# Side-chain swaps in an antibody Fv against lysozyme

The target was a lysozyme from Pseudomonadota: MGVGHTGSDVRKGQTITREQSQALLSADLARFEGAVNRLGGKMTQGQFDALVSFAFNLGIGALAKSTLLKKHQAGDYAGAAKEFARWNKAGGKVLAGLVKRRAAEAALYQA

The starting heavy (HC) and light (LC) chains, each numbered sequentially: VH: QITLKESGPTLVKPTQTLTLTCTFSGFSLDDPSIDVSWIRQPPGKALEWLALIYYDGSTQNNPSLKSRLTVTKDTSKNQVVLTMTNMDPVDTATYYCARDDANVGFDYWGQGTLVTVSS VL: DIQMTQSPSSLSTSVGDRVTITCRASQGIYTDLAWYQQKPGKAPKLLIYEASTLQSGVASRFSGSGSGTDFTFTISSLQPEDVATYFCQQALIFPLTFGQGTKLEIK

Predicted starting complex, target first:
């Protein structure tokens, strides 16, 4: 979503500068941070950063509807941490990069 | 090859309970990244989401039908079961099961089964 | 519940024409919106998710844009096989809700 702005509407018929690209990324990140603050309640910094990283990669709706967030909101932080690992696929296939990213996010969540 | 198939009765009388089974092949319900929804479409009308069952067996039901819906799964049989109580003619619809894979939306659907509710 | 309102309800146009369908959510849904194609007697087929991401195997003439409450689905050059009903769906919160659909026909 952010750096990977996949919508052709961003690039259609226009050239953007490096500064404009960086501003788009910062605005997207702020949006994700705002949504995570609303969804997550009181959080440690590690929990916040992990949830923002998750939502940035997979979408706010994916986080909002997830069993990960449900467990987090219920105070089951150990259970929530285990949930990151289920989000390791693209196009139906497990990708090593996503496995690694989810593991890093889970570690950060528990830090 | 991923497929989903709905099975169950096609004719139900008012007040009866409907039970539909969704059988999967080509993937496992043990897969922690897989959630399954039931969705219906009355003839000529919009799709209506009914319920979702998560990999861990917990559920989300459409609040407009909440007390009437039960969704369960049997991972050993790769099946998800919808039970809907107190059927009424307005519940006549094609019923689909659909897979949700990691926030892509409903990427695989069954072919659907038409359930008619009439006396 | 989030209401999804599509416009137009039906559309008749010619092969090669650009088709535009809009979808409005009753409250902000970020980019958590999907578009589906449904042909008569068939299950829906996912075309676009996250407002603008094309599903694998879907033709590049299909595209989506928008965020917040206002979303647009476009077919850049209509083909005969594109005759279908098109639905939007919000993917942010339960209950998941669909637009009423836009029936697309060729003149």
């Amino acid at each position: 979503m952010g750096v990977g702005h996949t919508g052709s509407d961003v690039r259609k018929g226009q050239t953007i500068t490096r500064e404009q690209s960086q501003a788009l990324l910062s605005a997207d990140l702020a949006r994700f941070e705002g949504a995570v603050n609303r969804l997550g309640g009181k959080m440690t910094q590690g929990q916040f950063d992990a949830l923002v990283s998750f939502a940035f990669n997979l979408g706010i709706g994916a986080l909002a509807k997830s069993t990960l967030l449900k467990k987090h909101q219920a105070g089951d932080y150990a259970g929530a941490a285990k949930e990151f690992a289920r989000w390791n696929k693209a196009g139906g296939k497990v990708l090593a990069g996503l496995v690694k990213r989810r593991a890093a996010e889970a570690a950060l969540y528990q830090a | 090859q991923i497929t989903l198939k709905e099975s169950g009765p096609t004719l139900v009388k008012p007040t009866q309970t409907l039970t539909l089974t969704c059988t999967f092949s080509g993937f496992s319900l043990d897969d922690p990244s897989i959630d399954v929804s039931w969705i219906r479409q009355p003839p000529g009308k919009a799709l209506e989401w009914l319920a979702l069952i998560y990999y861990d067996g917990s559920t989300q039901n459409n609040p407009s039908l909440k007390s009437r819906l039960t969704v369960t799964k049997d991972t050993s049989k790769n099946q998800v079961v919808l039970t809907m109580t107190n059927m009424d003619p307005v519940d006549t619809a094609t019923y689909y099961c659909a897979r949700d894979d990691a926030n892509v939306g409903f990427d695989y659907w069954g072919q659907g089964t038409l359930v008619t509710v009439s006396s | 519940d989030i209401q999804m309102t599509q416009s137009p309800s039906s559309l008749s146009t010619s092969v090669g024409d650009r088709v535009t369908i809009t979808c409005r959510a009753s409250q902000g849904i970020y980019t958590d919106l999907a578009w589906y194609q449904q042909k008569p007697g068939k299950a829906p087929k996912l075309l676009i998710y996250e407002a603008s991401t094309l599903q694998s195997g879907v033709a590049s003439r299909f595209s989506g844009s928008g965020s917040g409450t206002d979303f647009t689905f476009t077919i850049s050059s209509l083909q005969p096989e594109d005759v279908a009903t098109y639905f939007c769906q919000q993917a942010l919160i339960f209950p998941l809700t669909f637009g009423q659909g836009t029936k697309l026909e060729i003149k």

All structures and binding changes described here were predicted by a computational model, not observed in experiments.

## 1. HC Y55N and LC L92S

These swaps were predicted to be strongly deleterious relative to the start. HC Y55 had hydrogen-bonded to target E83 and rested against R86, while LC L92 lay against target I60. Smaller polar side chains probably gave up that packing, although the candidate could not be placed reliably on the target.

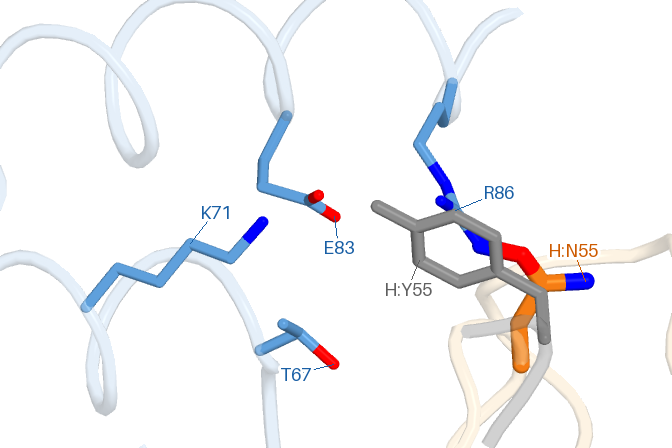
HC Y55N is shown near target T67, E83 and R86, with the old side chain gray, the new one orange and target residues blue. Here and below, any dashes link polar atoms that lie close in one sampled model; the text counts only contacts that most of the models share.

## 2. HC D31Q and LC L92D

This candidate was a far poorer predicted binder than the start. It removed the charge behind HC D31's salt bridge to target K89 and introduced a carboxylate where leucine had met the hydrophobic target I60. Either could have been costly, but no dependable complex emerged.

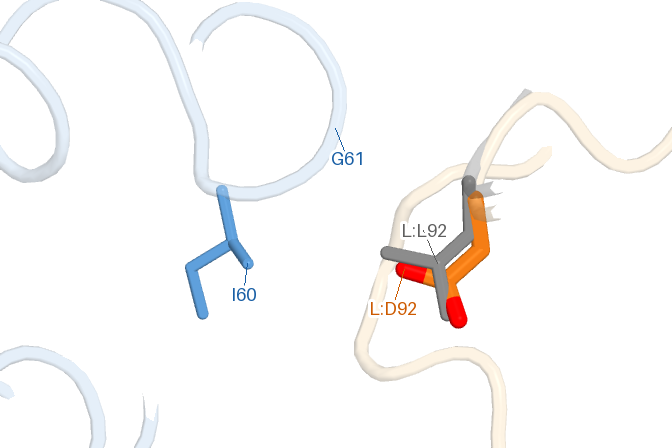
LC L92D is overlaid on the earlier pose beside target I60 and G61.

## 3. HC D31K and LC F94Y

The predicted effect was negative, so the start remained the best design so far. Reversing the charge at HC 31 lost the salt bridge to target K89 and left no stable contact. LC Y94 lay against target K65 just as phenylalanine had, making the charge reversal the likelier cause.

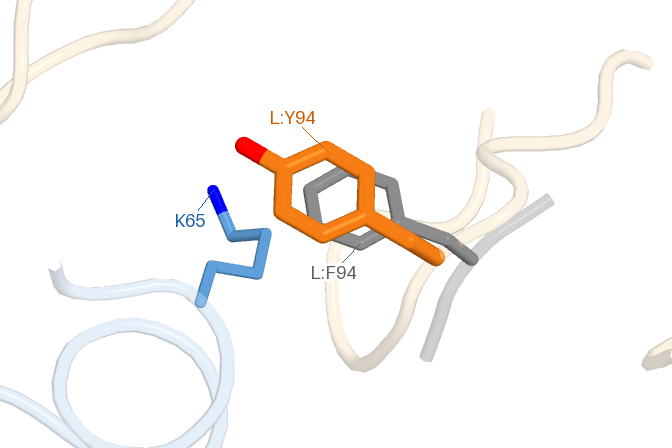
LC F94Y is shown with target K65.

## 4. HC D56Y and LC D32Y

Together, these swaps were predicted to be very harmful. HC D56 had only grazed target T67 and K71, whereas LC D32 had hydrogen-bonded to the backbone of target G61. Bulky rings may have crowded the interface or broken that bond; the new geometry was too uncertain to tell.

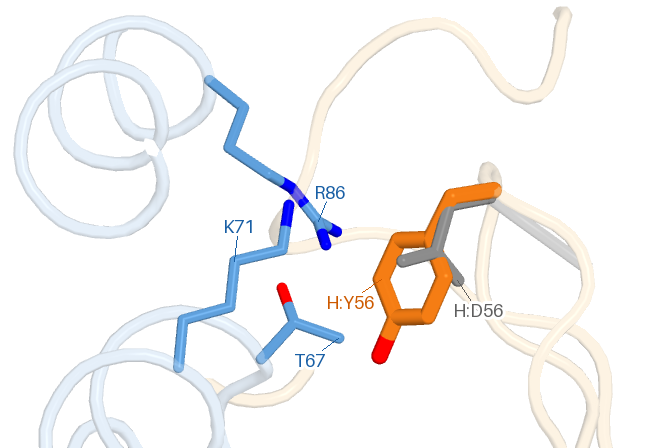
HC D56Y is overlaid on the earlier pose near target T67, K71 and R86.

## 5. HC S33D and HC Y54R

Predicted binding fell far below that of the start. HC S33 had been only marginally in contact with target R86 and K89, but HC Y54 had leaned on target T67 and hydrogen-bonded to the K65 backbone. Arginine plausibly suited this lysine-rich surface poorly, though there was no reliable structure to check.

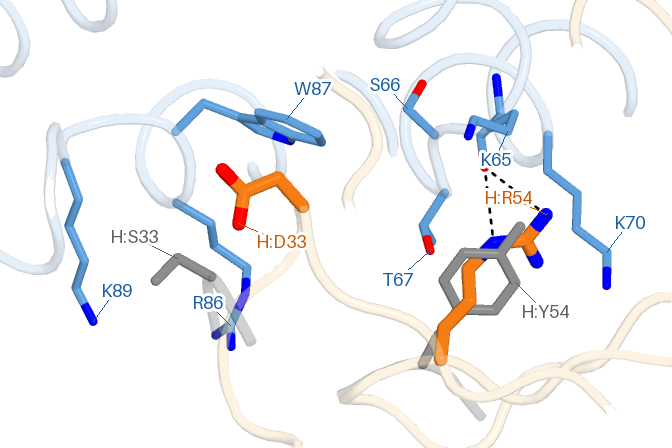
HC Y54R and S33D are shown with target K65, T67, R86 and K89.

## 6. LC E50L and LC I93F

This pair was predicted to be beneficial, and the candidate became the best design so far. LC E50 had merely brushed target G59, while leucine settled against target L58. LC I93 had lacked a steady partner, while phenylalanine reached target A64. HC S33 also gained a hydrogen bond to target K89. Added nonpolar contact may explain the gain, but neither swap was tested alone.

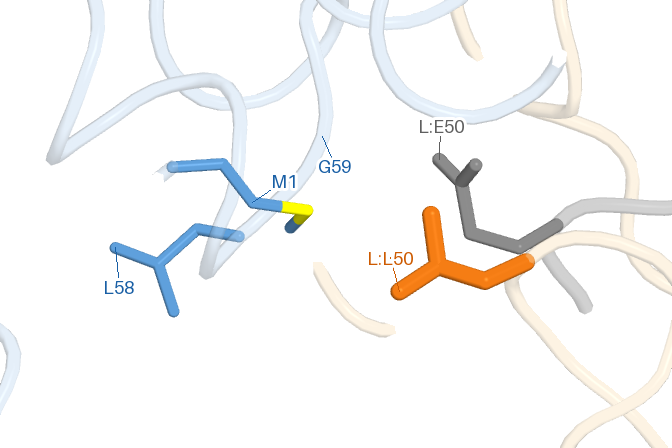
LC E50L is shown with target M1, L58 and G59.

## 7. HC P32E and HC D35H

Added to candidate 6, these swaps were predicted to be helpful, and both were carried forward. HC 35 exchanged a salt bridge with target R86 for a hydrogen bond to the target K65 backbone. HC P32 had made a backbone hydrogen bond to target R86; glutamate instead bonded to target T67 and lay along R86 and W87, though close to the like-charged E83.

The Fv also shifted. HC S33 now met target W87, and HC Y54 met target S66 and K70 while losing its bond to K65. The links from HC D31 and S33 to target K89 disappeared. The benefit may therefore have come from the new fit as a whole.

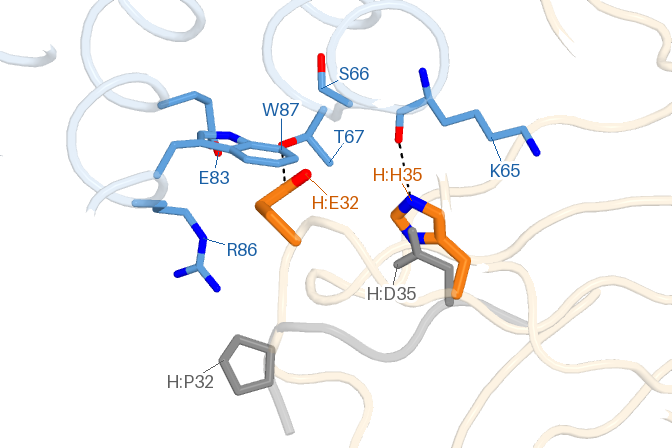
HC P32E and D35H are shown near target K65, T67, E83, R86 and W87, with the old binder overlaid on the new pose.

## 8. HC E32P and LC D32L

Against candidate 7, the predicted effect was strongly negative. Proline removed the side chain that had bonded to target T67, and leucine replaced an aspartate in only slight contact with target I60 and G61. Without a trustworthy new pose, these contacts did not explain so large a loss.

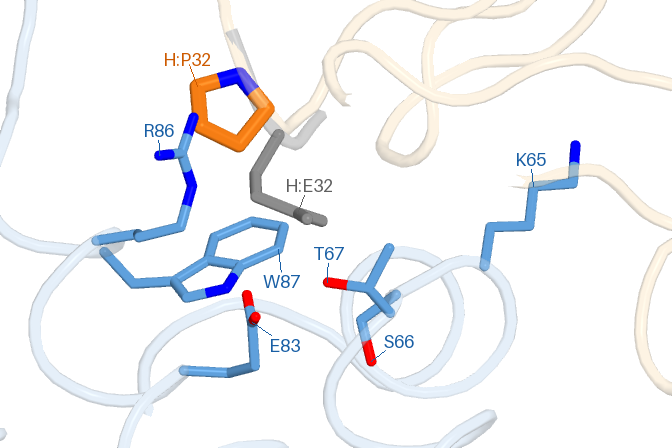
HC E32P is overlaid on the earlier pose near target T67, E83, R86 and W87.

## 9. HC D100R and LC G28W

These swaps were predicted to be highly deleterious. HC D100 had lain against target K65 in a salt bridge, so arginine would be expected to turn attraction into repulsion. The backbone of LC G28 had hydrogen-bonded to target R38, a close approach that tryptophan might obstruct. The candidate's placement remained uncertain.

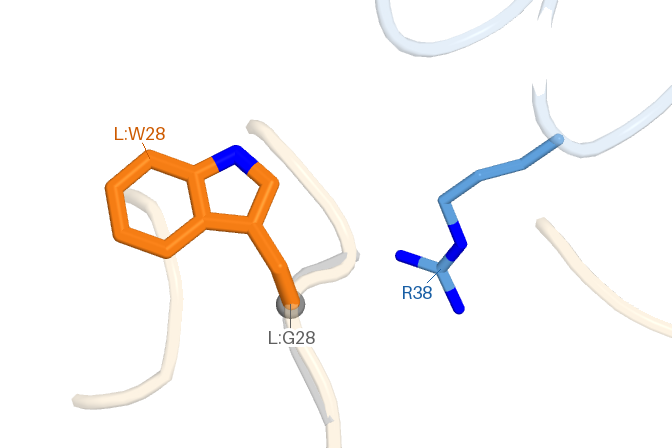
LC G28W is overlaid on the earlier pose beside target R38.

## 10. HC Y55W and HC A102G

The combination was predicted to be roughly neutral and was not kept. Tryptophan preserved the packing against target T67 and R86, hydrogen-bonding to T67 instead of E83. Glycine gave up most of alanine's contact with target K65, which gained HC H35 as a packing partner and lost LC F94. Gains and losses may have cancelled.

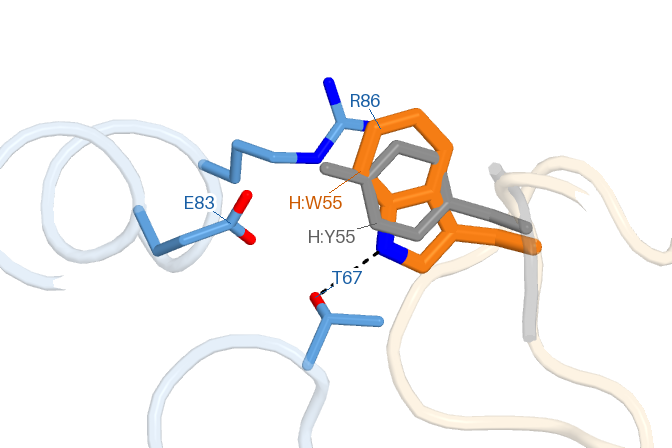
HC Y55W is shown with target T67, E83 and R86.

## 11. HC Y55S and LC L92H

This candidate was a much poorer predicted binder than candidate 7, and its complex could not be modelled reliably. Serine probably could neither cover target T67 and R86 nor reach E83 as tyrosine had. Histidine put a polar ring where leucine had met target I60. As in candidate 1, the two effects could not be separated.

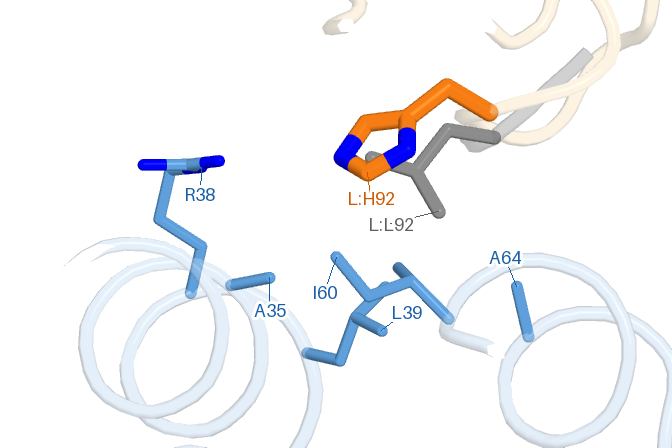
LC L92H is shown near target L39, I60 and A64.

## 12. HC S33G and HC D100I

The pair was predicted to be severely harmful. HC 33 left target W87, HC 100 lost its salt bridge to target K65, and in a shifted pose both new residues only skimmed the target. LC Y30, L92 and L96 also lost packing. Alongside candidate 9, this suggested that the negative charge at HC 100 helped anchor the Fv.

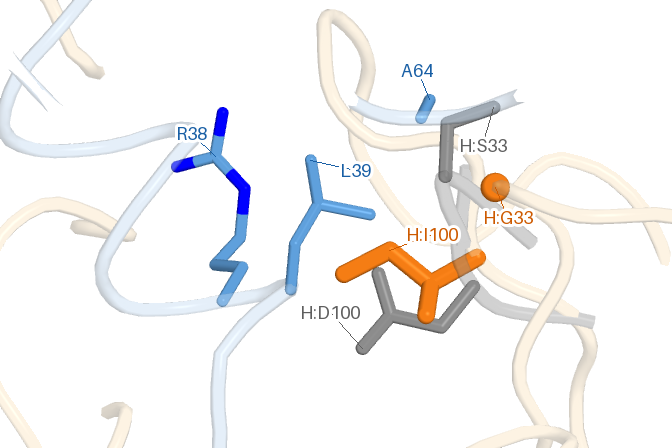
HC D100I and S33G are shown near target R38, L39 and A64, with the old binder overlaid on the new pose.

## 13. HC A102I and HC N103L

A large negative effect was predicted. HC A102 had sat against target K65, and HC N103 had hydrogen-bonded to the backbone of target L58 and A62, which a leucine side chain cannot do. The Fv moved, bringing both new residues against target R38 and L39 and undoing contacts made by HC Y54, HC D100 and LC G28. The new packing apparently could not compensate.

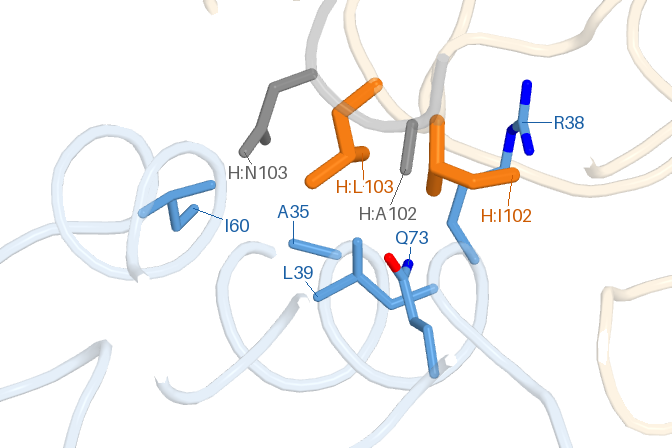
HC N103L and A102I are shown near target A35, R38 and L39, with the old binder overlaid on the new pose.

## 14. HC V36L and LC F93L

These swaps were predicted to be strongly deleterious. LC F93 had rested on target R38 and L39 in candidate 7, but leucine scarcely reached them. HC N103 and LC Y30 lost hydrogen bonds to the target backbone, despite some added packing by HC Y55 and LC Y30. HC 36 had no steady target contact before or after, so any effect there was presumably indirect.

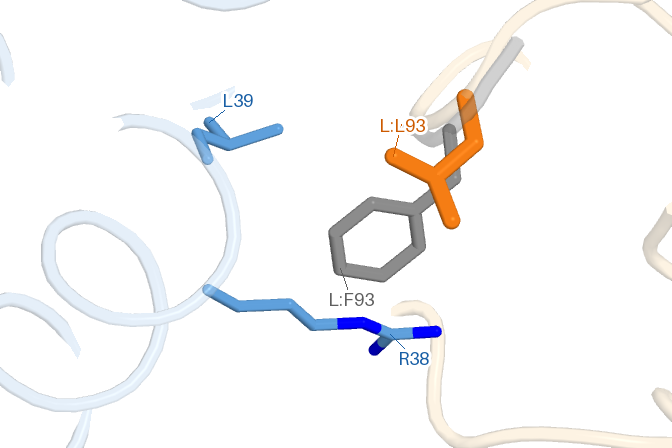
LC F93L is shown with target R38 and L39.

## 15. LC F93I and LC F94W

The result was a poorer predicted binder than candidate 7. Isoleucine kept contact with target R38 but not L39, and LC L92 parted from target I60. Tryptophan still lay against target K65, so the shorter reach at LC 93 seemed the likelier cause.

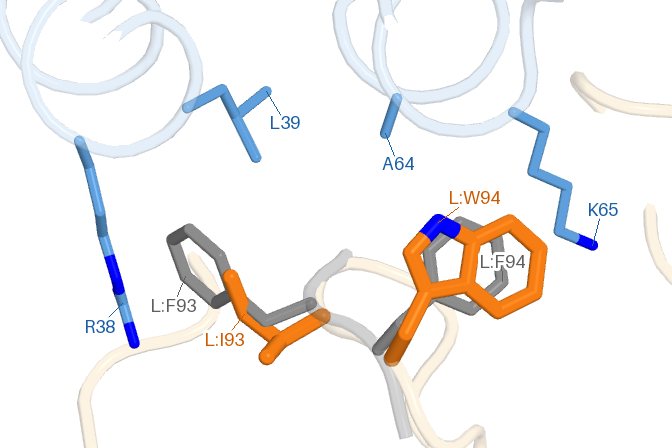
LC F93I and F94W are shown with target R38, L39, A64 and K65.

## 16. HC E32P and LC L50E

Both swaps restored starting residues; together they were predicted to be beneficial relative to candidate 7 and were kept. Proline lost the bond to target T67 but retained packing against R86 and W87, perhaps while relieving repulsion from E83. LC L50 had held no steady contact in this pose, and glutamate only brushed target R31. HC H35 gained packing against target K65. Since proline was tolerated here, LC D32L became the likelier source of harm in candidate 8.

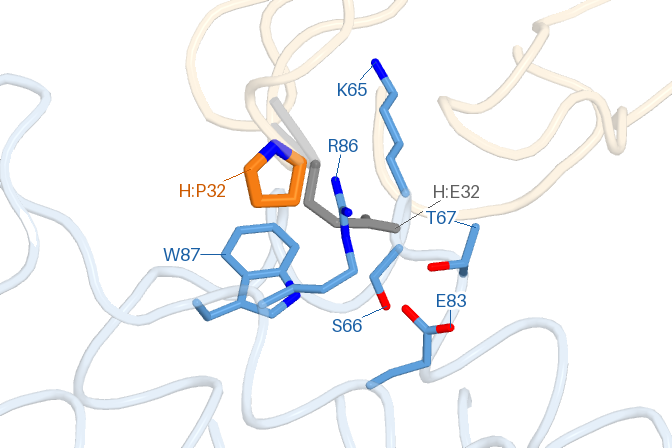
HC E32P is shown near target T67, E83, R86 and W87.

## What the predictions favored

Candidate 16 was the best overall: VH: QITLKESGPTLVKPTQTLTLTCTFSGFSLDDPSIHVSWIRQPPGKALEWLALIYYDGSTQNNPSLKSRLTVTKDTSKNQVVLTMTNMDPVDTATYYCARDDANVGFDYWGQGTLVTVSS VL: DIQMTQSPSSLSTSVGDRVTITCRASQGIYTDLAWYQQKPGKAPKLLIYEASTLQSGVASRFSGSGSGTDFTFTISSLQPEDVATYFCQQALFFPLTFGQGTKLEIK

It differed from the start only by HC D35H and LC I93F, yet was a far better predicted binder, with a confidently modelled interface.

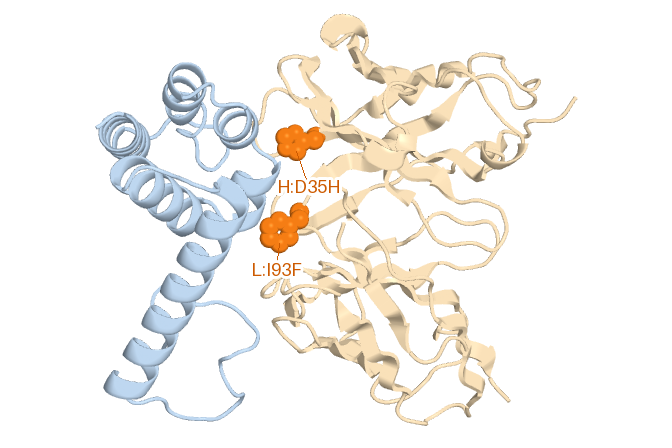
The final complex is shown with the target pale blue, the binder pale orange and the side chains of HC D35H and LC I93F as orange spheres.

The predictions favored surrounding target K65, with a carboxylate at HC 100 for its charge, histidine at HC 35 for its backbone, and packing from HC L52, Y54 and A102 and LC F94 and L96. Nearby, they favored an aromatic ring at HC 55 against target T67 and R86, and uncharged proline at HC 32 against target R86 and W87. Elsewhere, phenylalanine at LC 93 spanned target R38 and L39, LC Y30 covered target R31, G34 and A35, and the amide of HC N103 bonded to the backbone of target L58, G61 and A62.

Disfavored candidates removed the charge at HC 100 or LC 32, shrank HC 55 or LC 93, made LC 92 polar, placed arginine at HC 54, or put bulky hydrophobic residues at LC 28 or HC 102 and 103. Because the swaps came in pairs, each single-position preference remained an inference.